# Mutating a minibinder against a bacterial DNA-binding response regulator

## The starting design

The starting design is an 87-residue minibinder that lays a strand alongside a strand of its target, a bacterial DNA-binding response regulator. All structures and outcomes here are computed predictions, plausible but untested by experiment.

Target sequence: MLLDLGLPDLDGITVIKRIREWSQVPIIVLSVREREDDKVAALDAGADDYLSKPFGVGELLARIRAALRRSLQEIPEPLFISNDLQVDLTSRRVTVGGIEIALTPTEYDILRLLVVHAGKVLIHRQILKQVWGSAYLEQPHVLRVNISNLRRKLESDPSRPQHIITEPGVGYRLRCAAPAGVPNGA

Starting binder sequence: QRRLRINHFDFELSSGNRVDIWLISYEDGEDIIILAFRFRRRRGGSADEDDEEEVVRLALAALLSFAGFDEDEEEARRIIRRFLGLQ

In the binder's third strand, Ile33, Leu35 and Phe37 form backbone hydrogen bonds with target Leu30, Ile28 and Pro26. The binder's first helix rests on a target helix bearing Leu61, Ile64, Arg65, Leu68 and Arg69, while its first two strands reach target residues including Leu10 and Val15. Each round is compared with the reference, the best design so far, beginning with this one.

## Round 1: F37V

Next to the reference, the F37V variant is predicted to bind the target worse. Binder Phe37, in the third strand, sets its ring against target Pro26, Ile64 and Leu68. The variant cannot be placed reliably, so its contacts are unknown. Valine is also hydrophobic, but may be too short for this patch.

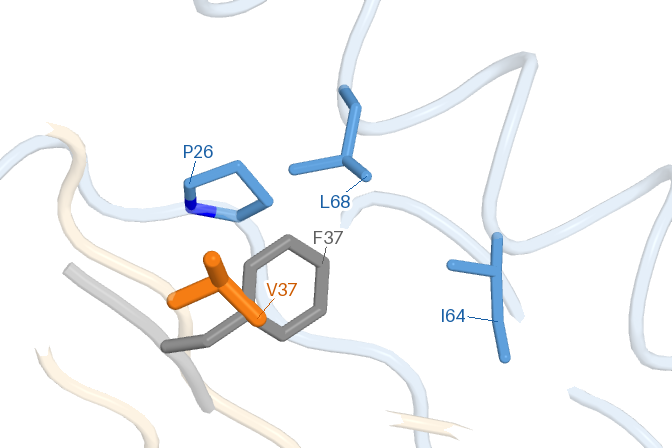
F37V beside target Pro26, Ile64 and Leu68, with the old side chain gray, the new one orange and target residues blue. Each close-up shows one of several predicted models, with close polar atoms joined by dashes; only those that persist from model to model count as bonds in the text.

## Round 2: D31N

Computed affinity following D31N turns out lower. Binder Asp31, in the loop before the third strand, hydrogen bonds through its backbone to target Ser31 and Val32 and forms a salt bridge with target Arg33. Asparagine has a similar shape without the charge, so loss of that bridge is a likely cause, though there is no dependable pose to confirm it.

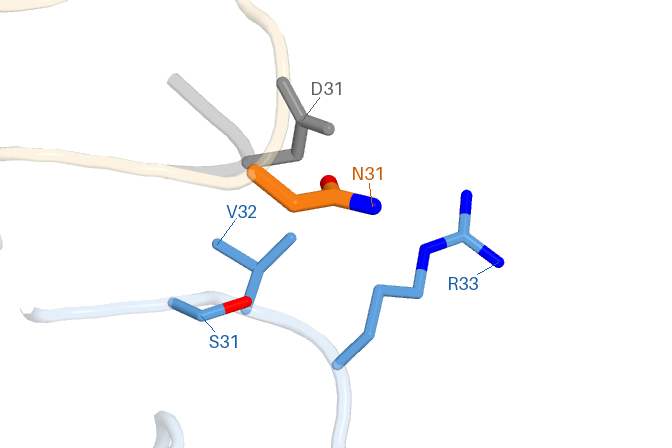
D31N with target Ser31, Val32 and Arg33.

## Round 3: R41I

Here R41I sharply lowers predicted binding. Binder Arg41 sits in a loop and only grazes target Leu72, yet with isoleucine there the binder's placement becomes uncertain. So slight a contact does not explain so large a loss.

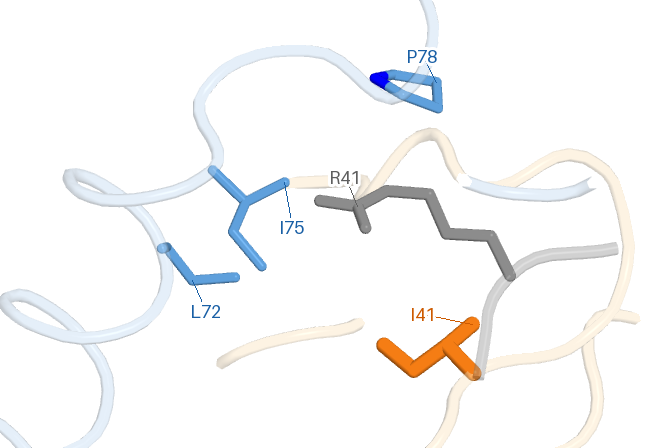
R41I laid onto the reference pose, with target Leu72, Ile75 and Pro78.

## Round 4: D31Q+E52D

For the D31Q+E52D variant, modelled affinity falls far below the reference. Two salt bridges are at stake: binder Asp31 with target Arg33, and Glu52 of the binder's first helix with target Arg69. Glutamine removes the charge from the first, while aspartate shortens the reach of the second. No trustworthy pose emerges, and the loss cannot be divided between the mutations.

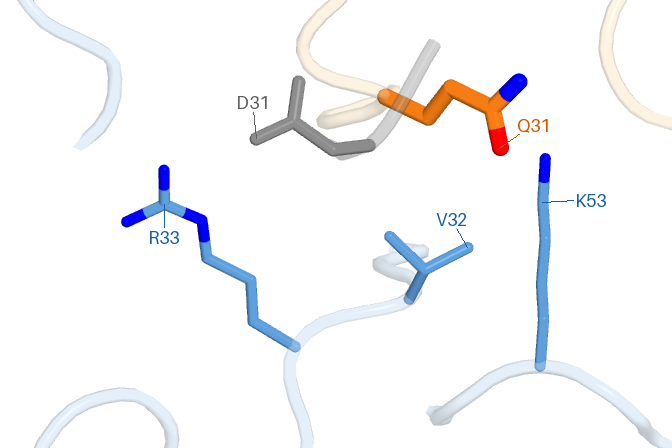
D31Q near target Val32, Arg33 and Lys53.

## Round 5: L35N

Expected affinity after L35N is reduced. Binder Leu35 lies midway along the paired strand, its backbone bonded to target Ile28 and its side chain against target Ile64. The variant's position is unresolved, but a polar amide is probably a poor match for that nonpolar surface.

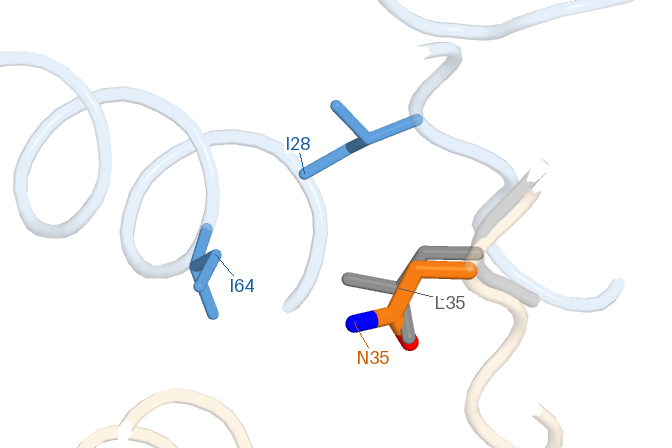
L35N beside target Ile28 and Ile64.

## Round 6: Q1R+W22Y

The predicted effect of Q1R+W22Y is weaker target engagement. Gln1, at the binder's N-terminus, touches target Asp9, and Trp22 in its second strand covers target Met1 and Leu3. Arginine could in principle suit the acid, while tyrosine offers less hydrophobic surface than tryptophan. With two changes and no reliable pose, neither can be singled out.

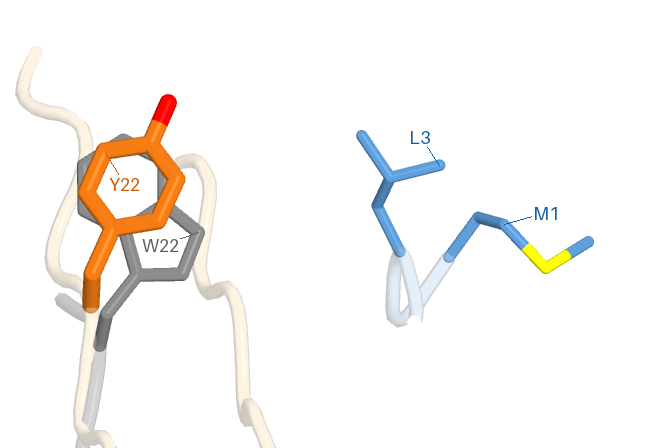
W22Y with target Met1 and Leu3.

## Round 7: L35V+A36S

Compared with the reference, the L35V+A36S variant is expected to bind less well. In the binder's third strand, Leu35 meets target Ile64, while Ala36 only brushes target Val25, Pro26 and Ile27. The new contacts cannot be read with confidence. Alongside L35N, the result suggests that position 35 needs both length and hydrophobicity, although the polar serine may contribute.

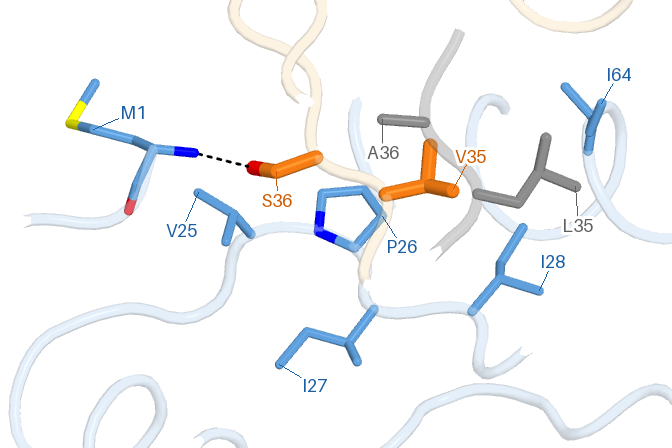
L35V+A36S among target Met1, Val25, Pro26, Ile27, Ile28 and Ile64.

## Round 8: R38D

Predicted affinity following R38D turns out higher. Binder Arg38, in the third strand, lies against target Met1 and Val25. Aspartate keeps the Val25 contact, gives up Met1 and hydrogen bonds to target Gln130. Elsewhere, binder Phe37 gains contact with target Ile28, and binder Ile32 loses target Ser31. A carboxylate is a good acceptor for a glutamine amide, which may account for the gain. R38D is carried forward as the new reference.

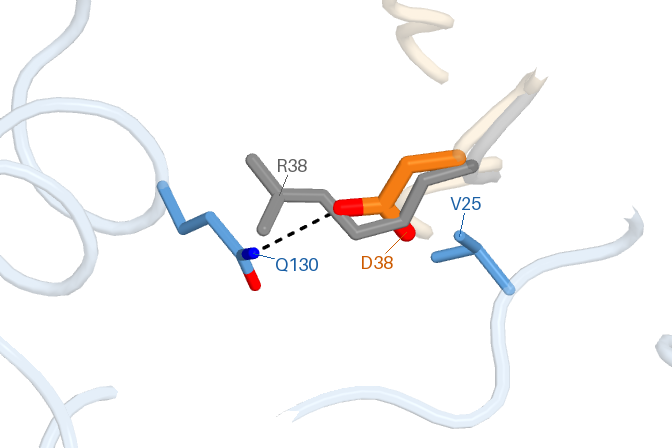
R38D with target Val25 and Gln130, the old binder laid onto the new pose.

## Round 9: S46R

Here S46R keeps modelled binding about steady. Neither serine nor arginine makes a lasting target contact from this binder loop, which plausibly explains the tolerance. Binder Gln1 loses its contact with target Asp9 at no evident cost. The reference stays.

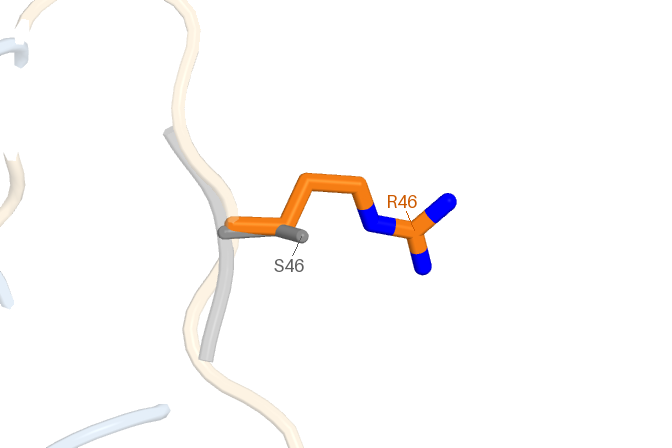
S46R, the old binder laid onto the new pose, with no target residue close enough to draw.

## Round 10: I34L+D72M

For the I34L+D72M variant, computed affinity stays roughly level. Binder Ile34, in the third strand, contacts target Gly12 and Val15, whereas leucine contacts Val15, Ile16 and Val29. In a binder loop, Asp72 skims target Val57, and methionine finds no steady partner.

Binder Tyr26 and Arg41 gain hydrogen bonds to the target backbone, but binder Val56 loses target Leu61 and Ile64, and binder Glu52 trades target Arg65 for Leu72. These shifts may cancel out. Neither mutation is kept.

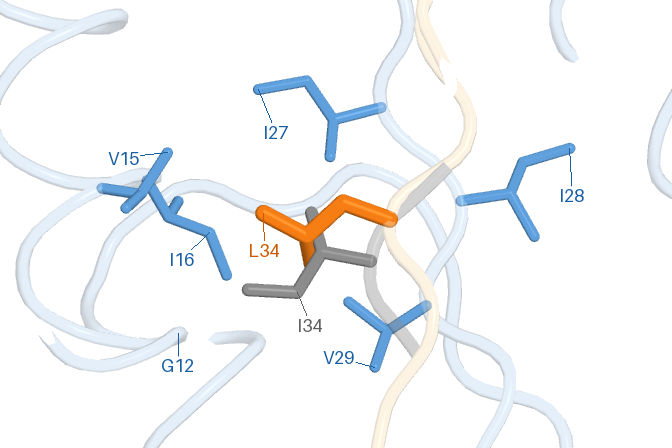
I34L among target Gly12, Val15, Ile16, Ile27, Ile28 and Val29.

## Round 11: Q1H

Predicted affinity after Q1H is essentially unchanged. Histidine, another polar side chain, rests on target Asp9 as the binder's terminal glutamine does. Binder Leu63 and Phe69 lose contact with target Leu60, and binder Glu52 with target Arg65, without a clear penalty. The reference keeps Gln1.

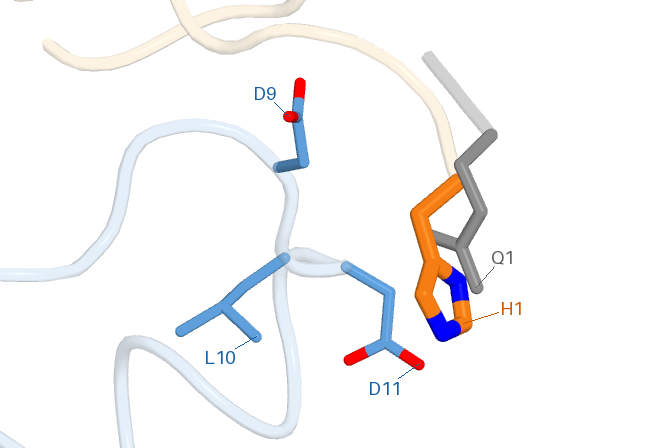
Q1H beside target Asp9, Leu10 and Asp11.

## Round 12: R2H

The modelled effect of R2H is reduced target engagement. Arg2, in the binder's N-terminal loop, sits near the similarly charged target Arg33, so replacing it should ease repulsion. Histidine, however, makes only glancing contact with target Pro8, Asp9 and Leu10. Binder Gln1, Glu30 and Phe37 also lose their respective contacts with target Asp9, Lys53 and Ile28, which may outweigh any relief. Arg2 stays.

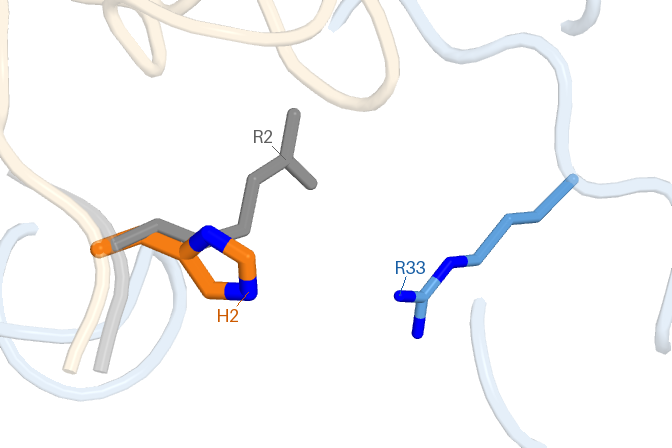
R2H near target Arg33.

## Round 13: H8D+D31I

Next to the reference, the H8D+D31I variant is predicted to bind far worse. His8, in the binder's first strand, hydrogen bonds to target Lys129, and binder Asp31 pairs with target Arg33. Isoleucine cannot make that salt bridge, and the variant has no convincing placement. Every variant that removes Asp31's charge has fared worse, though H8D may share the responsibility here.

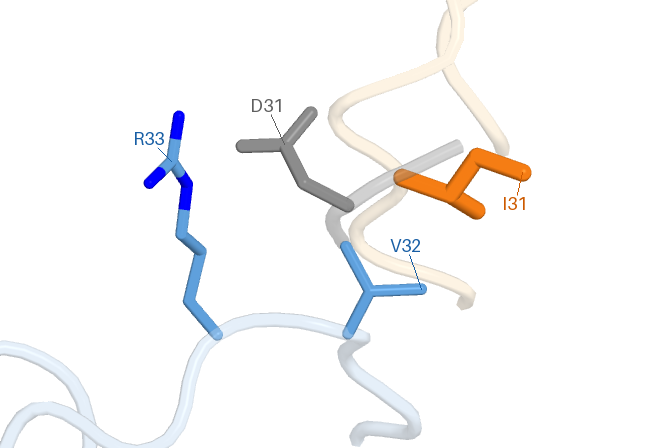
D31I with target Val32 and Arg33.

## Round 14: F37L

Expected affinity following F37L comes out higher. Binder Leu37 keeps the strand's backbone bond to target Pro26, but lacks the ring's packing against target Pro26, Ile28, Ile64 and Leu68. Binder Ile32 gains target Val29 and binder Arg41 bonds to the backbone of target Leu72, while binder Phe69 loses target Phe55 and Leu60.

The contacts do not clearly explain the gain. Given F37V, leucine may offer a useful middle size, longer than valine and less bulky than phenylalanine. F37L joins R38D in the reference.

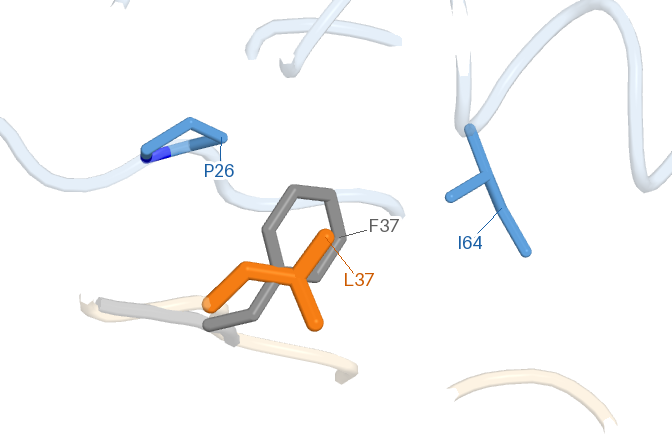
F37L with target Pro26 and Ile64, the old binder laid onto the new pose.

## Round 15: E52L+V56A

Here E52L+V56A raises computed binding. In the binder's first helix, Leu52 keeps glutamate's packing against target Arg65, Leu68 and Arg69, and the salt bridge to Arg69 passes to binder Glu49. Binder Ala56 still meets target Leu61 and Ile64 but no longer Arg65, and binder Arg41 loses its bond to target Leu72.

Leucine may suit target Leu68 and the nonpolar stems of the arginines, while alanine may let the helices settle together. Neither is tested alone, and both enter the reference.

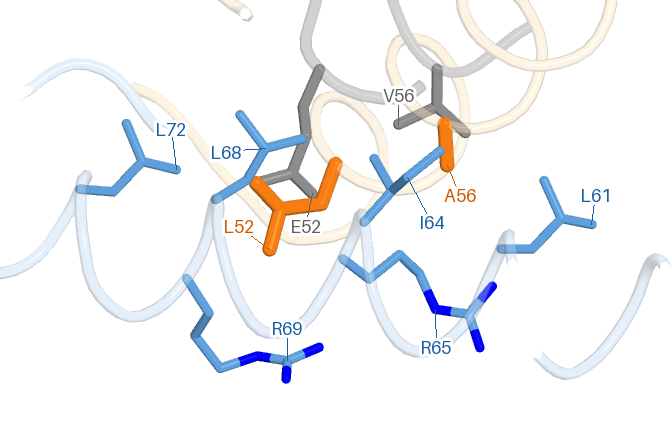
E52L+V56A facing target Leu61, Ile64, Arg65, Leu68, Arg69 and Leu72.

## Round 16: Q1H+I32E

For the Q1H+I32E variant, predicted affinity rises relative to the reference. Binder His1 lies against target Asp9, which Gln1 hardly reaches in the reference. At the start of the binder's third strand, Glu32 retains isoleucine's contact with target Val29 and adds a salt bridge to target Arg33. Q1H alone is neutral on an earlier reference, so the added acid is the likelier cause, although it is not isolated. Both mutations are kept.

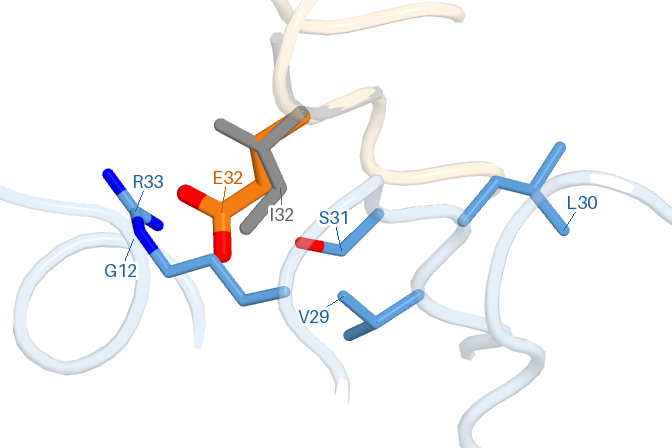
I32E with target Gly12, Val29, Leu30, Ser31 and Arg33, the old binder laid onto the new pose.

## The final design

The best design is Q1H+I32E+F37L+R38D+E52L+V56A. It is predicted to bind far better than the start, and its interface is modelled with confidence.

Final binder sequence: HRRLRINHFDFELSSGNRVDIWLISYEDGEDEIILALDFRRRRGGSADEDDLEEVARLALAALLSFAGFDEDEEEARRIIRRFLGLQ

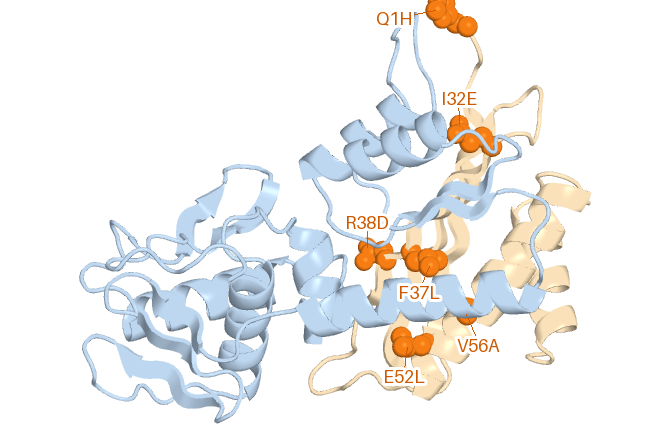
The whole final complex, target pale blue and binder pale orange, with side chains that differ from the start as orange spheres.

## What this target wants from a binder

The predictions favor a strand that pairs with the target backbone through binder positions 33, 35 and 37, with hydrophobic side chains at 34, 35 and 37. Leucine does best among those tried at 35 and 37. Aspartate is preferred to arginine at 38, although its bond to target Gln130 is absent from the final model.

They also favor acids at binder positions 31 and 32, both facing target Arg33. On the binder's first helix, Leu52 and Ala56 together suit the target's nonpolar helical face, with binder Glu49 and Glu53 pairing with target Arg69 and Arg65.

The predictions argue against removing the charge at binder position 31, placing a polar or possibly a shorter residue at 35, and shrinking 37 to valine. R2H and R41I are also disfavored, so a residue that looks awkward or nearly idle at the interface is not necessarily safe to replace.